# Reading a nanobody interface with HypA

HypA is a bacterial metallochaperone that helps deliver nickel to hydrogenases. The site considered here spans a helix near its N-terminus, a neighbouring strand and nearby loops.

Target sequence: MHESGLIQALIDTAEAEAATRRAQLVGIELRLGVLAGGSPAHLREHFEHECARRGLAGVELDIRAEPDYPGGIEITGLSLRPLAKSAP

Starting nanobody: QVQLQESGGGLVQAGGSLRLSCTYSGQISIGTVIGWFRQAPGKERETVATIIVGYGVTQYADAVKGRFTISRDNAKDTVYLEMNSLKPEDTAVYYCASTLLIRLPGDKDNWGQGTQVTVSS

The predicted pose of the binder on its target:
Amino acid sequence: MHESGLIQALIDTAEAEAATRRAQLVGIELRLGVLAGGSPAHLREHFEHECARRGLAGVELDIRAEPDYPGGIEITGLSLRPLAKSAP
Amino acid sequence: QVQLQESGGGLVQAGGSLRLSCTYSGQISIGTVIGWFRQAPGKERETVATIIVGYGVTQYADAVKGRFTISRDNAKDTVYLEMNSLKPEDTAVYYCASTLLIRLPGDKDNWGQGTQVTVSS
Repeated sequence: MHESGLIQALIDTAEAEAATRRAQLVGIELRLGVLAGGSPAHLREHFEHECARRGLAGVELDIRAEPDYPGGIEITGLSLRPLAKSAP
Repeated sequence: QVQLQESGGGLVQAGGSLRLSCTYSGQISIGTVIGWFRQAPGKERETVATIIVGYGVTQYADAVKGRFTISRDNAKDTVYLEMNSLKPEDTAVYYCASTLLIRLPGDKDNWGQGTQVTVSS
């Protein structure tokens, strides 16, 4: 689909940061500013579809629409789970 | 850090066109965003358009949709703003700036010095 590049950029950026920290990505917080134009529900549908396509499970998406924020879409936080100690 | 230089401003009649250029240098990451911003006298600075440089993903303010186009020429390390169907209310100093999709503490935006666009009726 022609508009999936935004979702790919968001997931790639989040996963790159998680990899740098040697952690599992478990959540992404997004801010939607004035430029974003889309709805949280529509964005969530695309996010979930792309996660399924990648086999990426267990990543929560928290979207905050902020109509007074003058930008577009920004990742404002990540939820990361450090790699577990030997647990078996 | 990204360093930015704008060019291409000027005086144009309403209905006319201009192309602004923003040449950037320095480290680019997958999350680098470059945008155009504008500030008219007595008004707050507002975001005009942005591009996620590595993906070509664009976003626009409602006031400019259908009239302005942001684009990137990877070979020239340059981001453009094509401004068509210009109106007197587009008159402003236009700034190019860079930011990141993920902002960490201590990260800061980098700004160009600005270029004046004046649209006469």

Residues are numbered sequentially along each chain, not by an antibody scheme. Every structure and binding change here is a computational prediction, not an observation. Substitutions are always in the binder, and each round is compared with the current lead, initially the starting nanobody.

## Round 1

Gly54, in CDR2, makes no stable contact with HypA. Is Gly54→Arg predicted to weaken or strengthen binding?

It strengthens predicted binding greatly and becomes the current lead. Arg54 makes no stable contact either, so the contacts do not explain the gain.

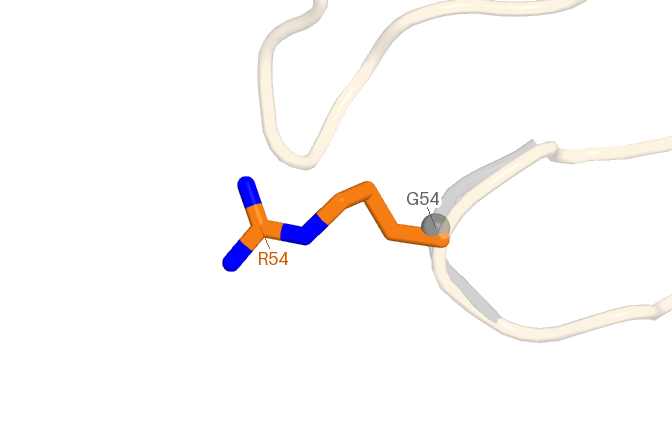
Gly54→Arg, with the old side chain gray and the new orange; target residues, blue in these close-ups, are too distant to appear. Only one of the repeated predictions is pictured each time, with dashes for its possible hydrogen bonds; a bond that most other predictions lack is treated as absent in the text.

## Round 2

Leu101, in CDR3, rests against target Ala9 and Leu10 and forms a backbone hydrogen bond with Ile75. True or false: Leu101→Ile would outperform the current lead?

False; it is predicted to do far worse. Isoleucine keeps the hydrogen bond and leans on Ile75, but loses both helix contacts. Branching nearer the backbone probably spoils the fit.

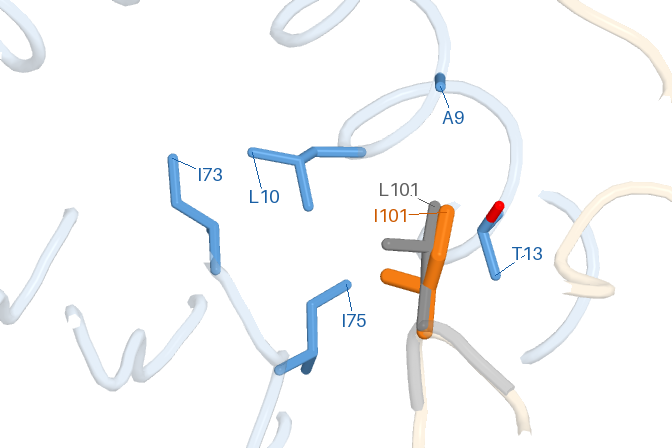
Leu101→Ile with target Ala9, Leu10 and Ile75.

## Round 3

Gly31, in CDR1, grazes target Thr13, while Leu101 links helix and strand. Is Gly31→Ile + Leu101→Phe expected to bind more tightly?

No; modelled binding is weaker, and the nanobody sits differently. Ile31 brushes target Leu6 and Ala9. Phe101 meets Leu6, Leu35, Ala36, Gly72 and Ile73, and its backbone bond moves to Ile73. The original pose may lack room for the added bulk.

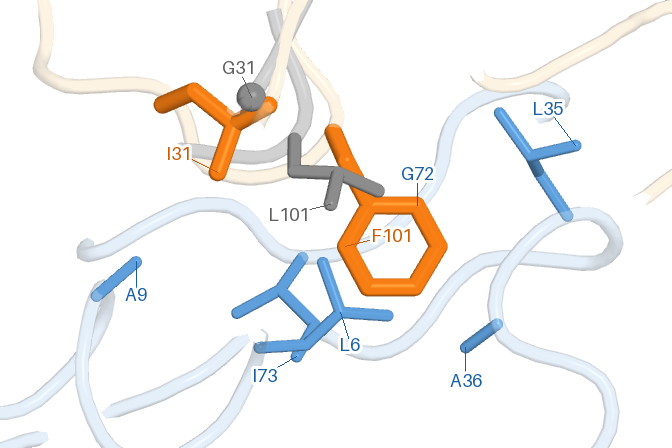
Gly31→Ile + Leu101→Phe near target Leu6, Leu35 and Ile73, with the old binder overlaid on the new pose.

## Round 4

Ile52, in CDR2, lies against target Ala9. Does Ile52→Val enhance predicted binding?

No, it reduces it. Valine, one carbon smaller, only grazes Ala9, which may cost some nonpolar contact in this design.

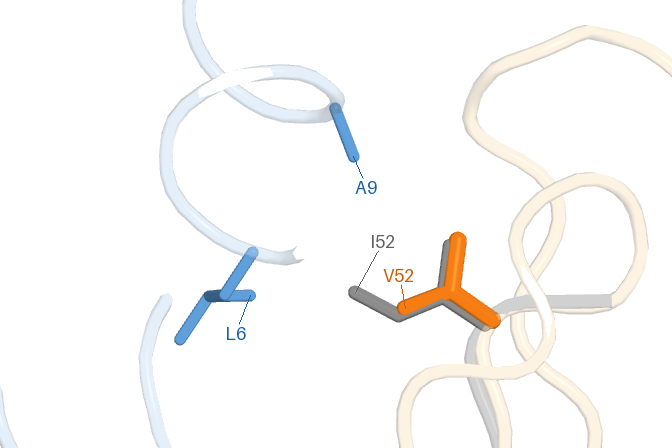
Ile52→Val with target Leu6 and Ala9.

## Round 5

Gly31 skims target Thr13, and Val57 in CDR2 covers Gly5 and Leu6. What verdict describes the predicted effect of Gly31→Arg + Val57→Gln?

Decline, and a steep one. The binder cannot be placed reliably. Polar glutamine may suit that nonpolar patch poorly, but the arginine could equally be responsible.

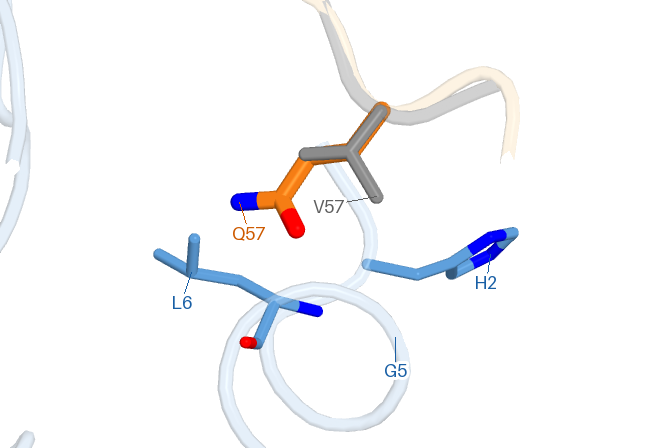
Val57→Gln, overlaid on the earlier pose, with target His2, Gly5 and Leu6.

## Round 6

Thr58 in CDR2 brushes target Met1. In CDR3, Ile102 contacts Thr13, Glu17, Ile75 and Leu78, while Leu104 grazes Glu17 and Arg21. Does Thr58→Gly + Ile102→Leu + Leu104→Tyr weaken or strengthen modelled binding?

It strengthens it, and all three enter the current lead. Gly58 skims target His2, Leu102 keeps its predecessor's partners except Leu78, and Tyr104 lies against Glu17 and hydrogen-bonds to it. Binder Arg103 stops packing against Glu74. The new bond might help, but no substitution can be credited alone.

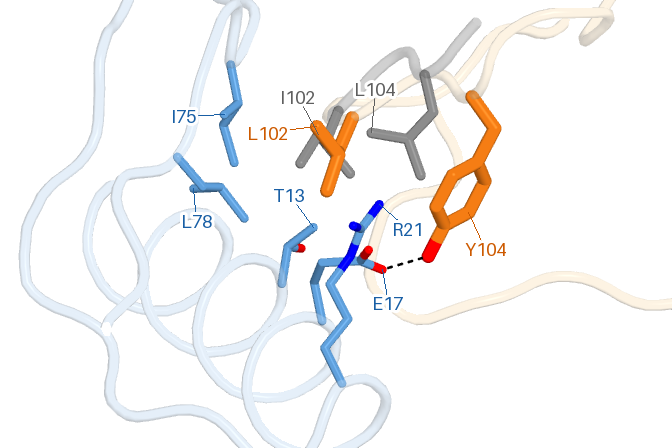
Ile102→Leu + Leu104→Tyr with target Thr13, Glu17, Ile75 and Leu78.

## Round 7

Tyr55, in CDR2, lies along target Gln8, Ala9 and Asp12 and hydrogen-bonds to Asp12; Leu101 meets Ala9 and Leu10. True or false: Tyr55→Arg + Leu101→Asn would beat the current lead?

False; the prediction is far poorer, with no dependable pose. Arginine could in principle pair with Asp12, but removing both an aromatic ring and a nonpolar anchor probably costs too much.

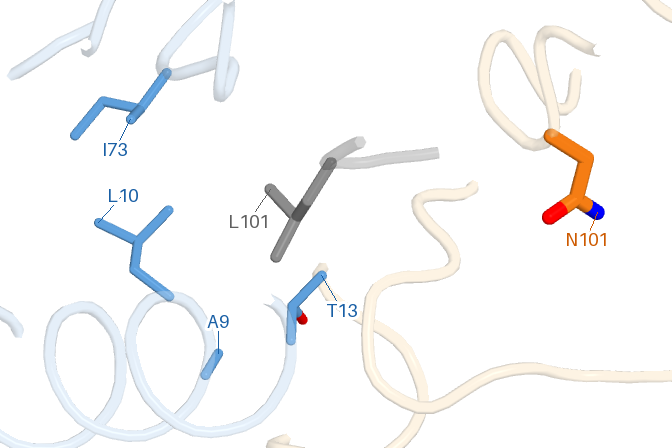
Leu101→Asn, overlaid on the earlier pose, with target Ala9, Leu10 and Thr13.

## Round 8

Tyr55 hydrogen-bonds to target Asp12, Val57 covers Gly5 and Leu6, and Tyr104 bonds to Glu17. Is Tyr55→Phe + Val57→Ile + Tyr104→Ala predicted to bind more tightly?

No; computed binding is much weaker. Phe55 retains Ala9 and Asp12 without the hydrogen bond, Ile57 keeps only Gly5, and Ala104 loses contact. Binder Leu102 regains Leu78, but Ile52 and Leu101 slip off Ala9, and Gln59 off Leu35. Lost bonds and looser packing plausibly add up.

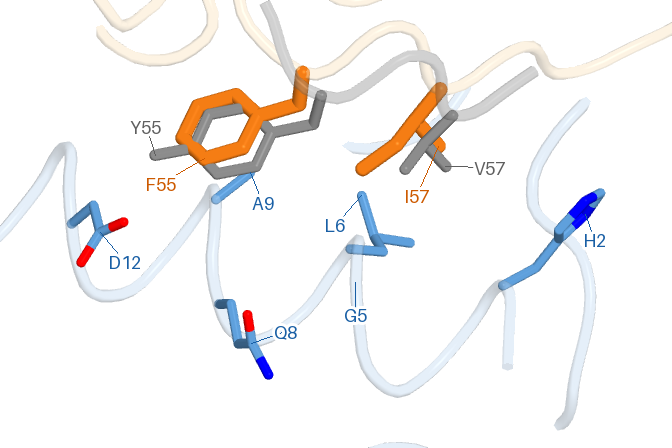
Tyr55→Phe + Val57→Ile with target Gly5, Leu6, Ala9 and Asp12.

## Round 9

Ile52 rests against target Ala9, and Tyr104 hydrogen-bonds to Glu17. Does Ile52→Val + Tyr104→Leu enhance modelled binding?

Yes, and this becomes the current lead. Val52 lightly touches Leu6 and Ala9, while Leu104 lies against Glu17, so the tyrosine's hydrogen bond appears dispensable. The contacts do not explain the gain. Since Val52 alone hurt in round 4, either Leu104 outweighs that cost or valine fares differently alongside Gly58 and Leu102.

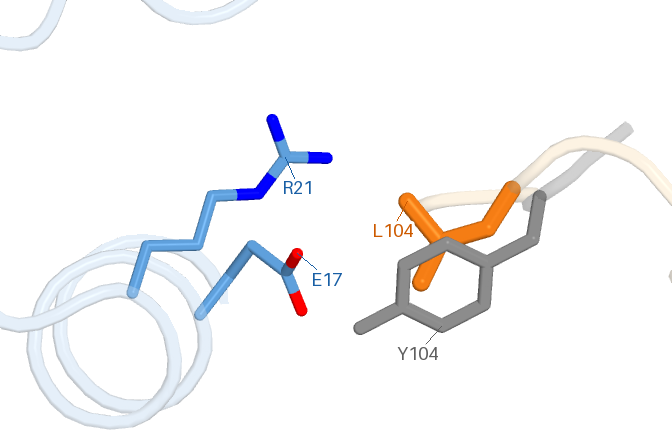
Tyr104→Leu with target Glu17 and Arg21.

## Round 10

Val52 just reaches target Leu6 and Ala9. What is the predicted consequence of Val52→Asp?

Decline, a large one, leaving no trustworthy pose. A carboxylate beside these nonpolar residues would probably shed water without finding a partner.

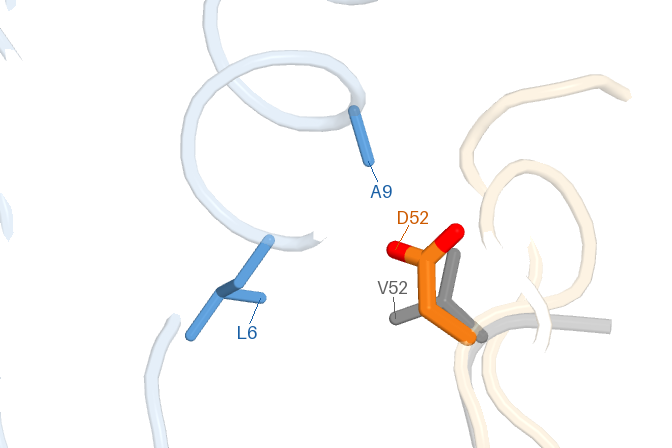
Val52→Asp, overlaid on the earlier pose, with target Leu6 and Ala9.

## Round 11

Val57 now contacts target His2, Gly5 and Leu6, and Leu101 still meets Ala9 and Leu10. Should we expect Val57→Ile + Leu101→Tyr to weaken or strengthen binding?

Predicted binding weakens sharply, and the placement is uncertain. Both side chains grow, so crowding at either position is plausible.

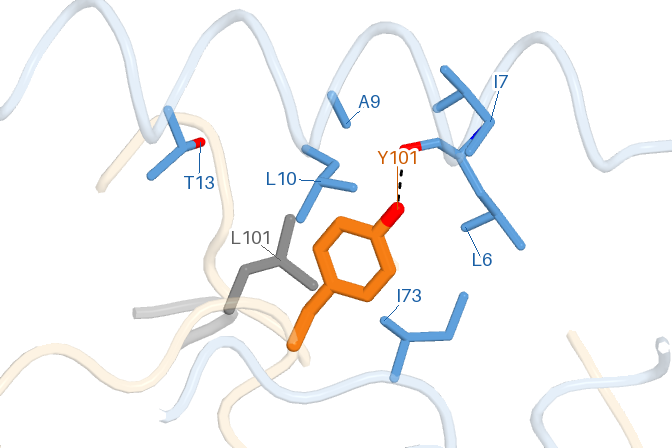
Leu101→Tyr with target Leu6, Ala9, Leu10 and Ile73.

## Round 12

Ile30, in CDR1, sits against target Asp12 and Thr13; Leu102 touches Thr13, Glu17 and Ile75. True or false: Ile30→Leu + Leu102→Thr would surpass the current lead?

False; it falls far behind in the prediction. Leu30 merely skims Asp12, Thr13 and Ala16. Thr102 keeps Thr13 and Ile75, but both it and binder Leu104 lose Glu17. Thinner coverage of the helix is the likely cause.

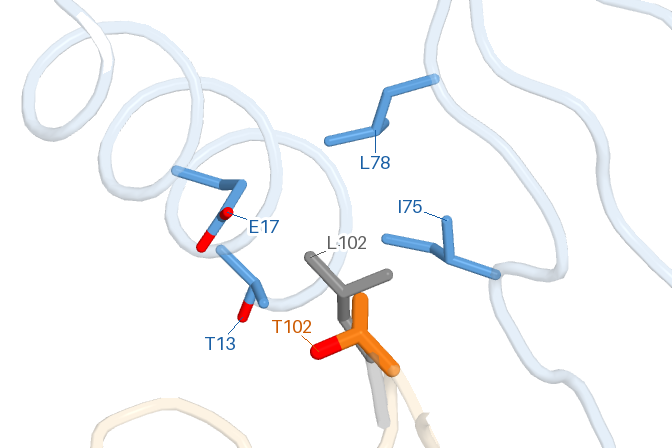
Leu102→Thr with target Thr13, Glu17 and Ile75.

## Round 13

Ile30 and Tyr55 both contact target Asp12, and Leu101 adjoins Ala9 and Leu10. Is Ile30→Tyr + Tyr55→His + Leu101→Lys expected to bind more tightly?

No; predicted binding is far weaker, with no convincing pose. A charge at the nonpolar seat of position 101 is one suspect among three changes.

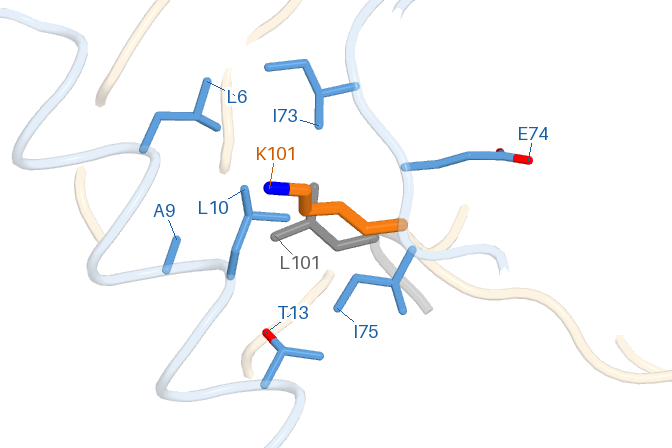
Leu101→Lys, overlaid on the earlier pose, with target Ala9, Leu10 and Ile75.

## Round 14

Tyr55 bonds to target Asp12, and Leu104 rests against Glu17. Arg103, in CDR3, forms a salt bridge with Glu74, near the like-charged target Arg31. Does Tyr55→Ile + Arg103→Tyr + Leu104→Arg enhance computed binding?

No, it reduces it greatly. Ile55 holds only Ala9, Tyr103 leans on Glu74, and Arg104 forms a salt bridge with Glu17. That new pairing apparently cannot repay the lost bonds to Asp12 and Glu74.

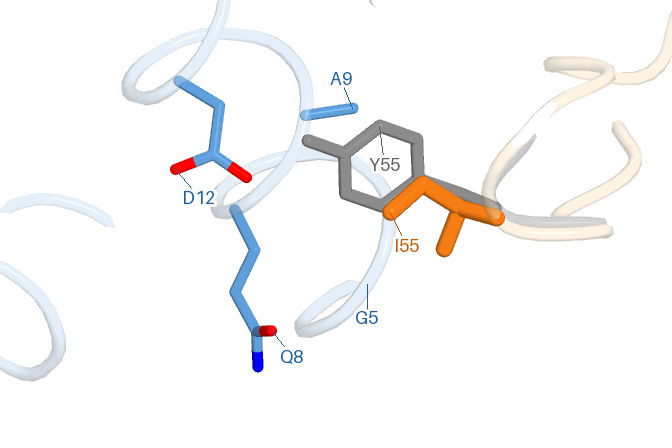
Tyr55→Ile with target Gln8, Ala9 and Asp12.

## Round 15

Along the target helix, Val57 covers His2, Gly5 and Leu6, Leu101 meets Ala9 and Leu10, and Leu104 touches Glu17. Which word sums up the modelled effect of Val57→Pro + Leu101→Phe + Leu104→Phe?

Decline, a severe one, without a credible pose. Proline may distort CDR2, or the rings may crowd the helix.

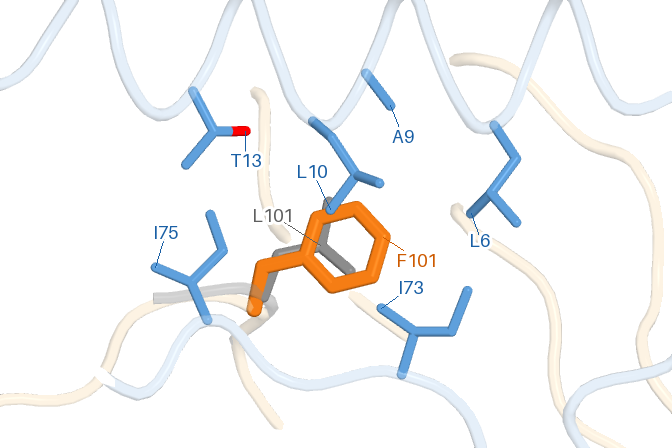
Leu101→Phe with target Ala9, Leu10 and Ile75.

## Round 16

Gly31 grazes target Thr13, Val52 brushes Leu6 and Ala9, and Leu101 links the helix to Ile75. Does Gly31→Val + Val52→Leu + Leu101→Tyr weaken or strengthen predicted binding?

It weakens it greatly, and the pose changes. Val31 meets target Thr76, Leu52 meets Thr13, and Tyr101 has no lasting contact. As in round 3, extra bulk may displace the nanobody.

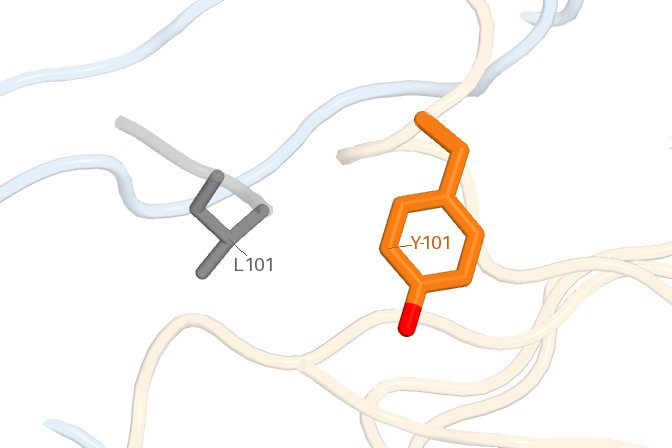
Leu101→Tyr, with the old binder overlaid on the new pose and no target residue near enough to draw.

## Round 17

Arg103 pairs with target Glu74 while lying close to target Arg31. True or false: Arg103→Leu would outperform the current lead?

False; it is predicted to underperform. Leu103 makes no stable contact, and binder Leu102 loses Thr13. The salt bridge seems worth more than relief from the nearby positive charge.

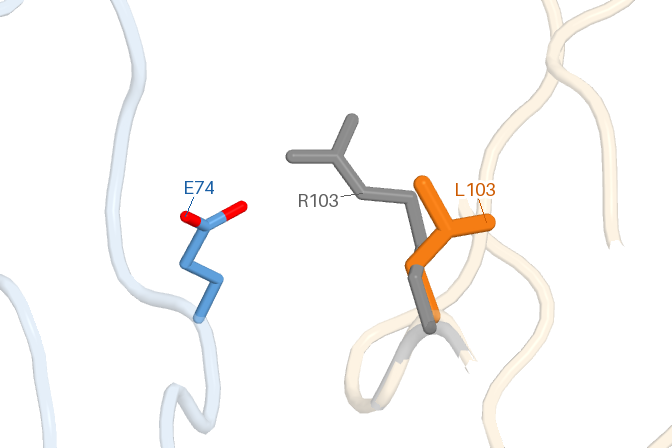
Arg103→Leu with target Glu74.

## Round 18

Val57 contacts target His2, Gly5 and Leu6, while Lys108 in CDR3 has no stable partner on HypA. Is Val57→Ile + Lys108→Pro predicted to bind more tightly?

No; modelled binding is much weaker. Ile57 loses His2, and Pro108 stays out of contact. Binder Tyr55 loses Gln8, and Leu102 loses Thr13. Isoleucine may nudge the helix away, or proline may reshape CDR3.

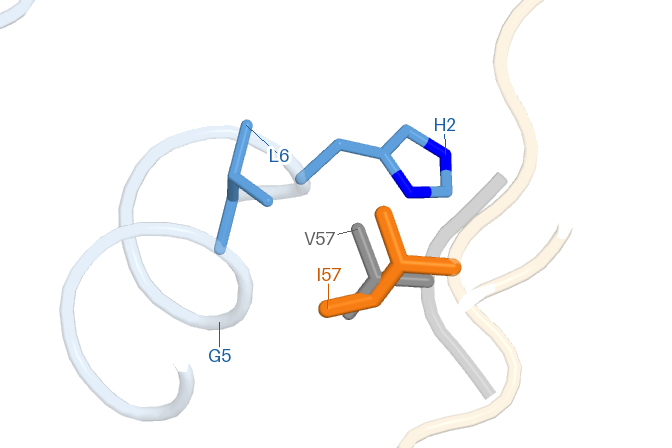
Val57→Ile with target His2, Gly5 and Leu6.

## What does HypA want from a binder?

The best design comes from round 9 and carries Ile52→Val + Gly54→Arg + Thr58→Gly + Ile102→Leu. It is predicted to bind far better than the starting nanobody, and its interface is modelled with confidence.

Final nanobody: QVQLQESGGGLVQAGGSLRLSCTYSGQISIGTVIGWFRQAPGKERETVATIVVRYGVGQYADAVKGRFTISRDNAKDTVYLEMNSLKPEDTAVYYCASTLLLRLPGDKDNWGQGTQVTVSS

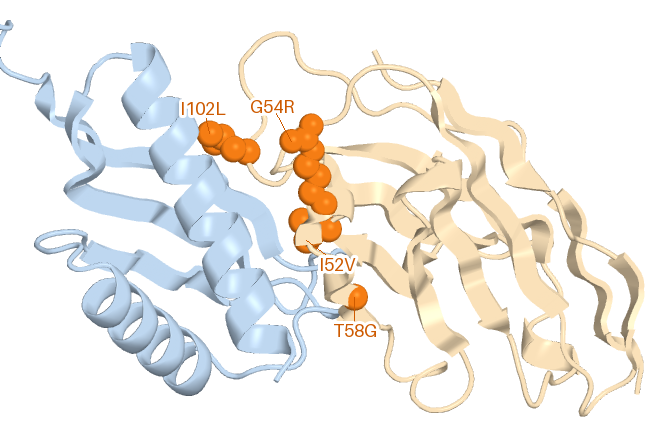
The final complex, with target pale blue, binder pale orange and side chains that differ from the start as orange spheres.

The predictions favor aliphatic side chains fitted closely along the target helix: Val57 at His2, Gly5 and Leu6, Ile30 at Asp12 and Thr13, and leucines at 102 and 104 toward Glu17. Central to this is Leu101, which touches Ala9 and Leu10 while its backbone bonds to Ile75. Every variant replacing it fares worse, although only isoleucine is tested alone.

Around these, the predictions favor keeping the Tyr55 hydrogen bond to target Asp12 and the Arg103 salt bridge to Glu74. Framework Thr47, never varied, contacts Leu35 and bonds to the backbone of Pro70. Arg54 is favored too, for reasons the contacts leave open.

They disfavor a negative charge at binder position 52 and, on the evidence of combined substitutions, rings or polar groups at 101, bulk at 31 and replacements for Val57.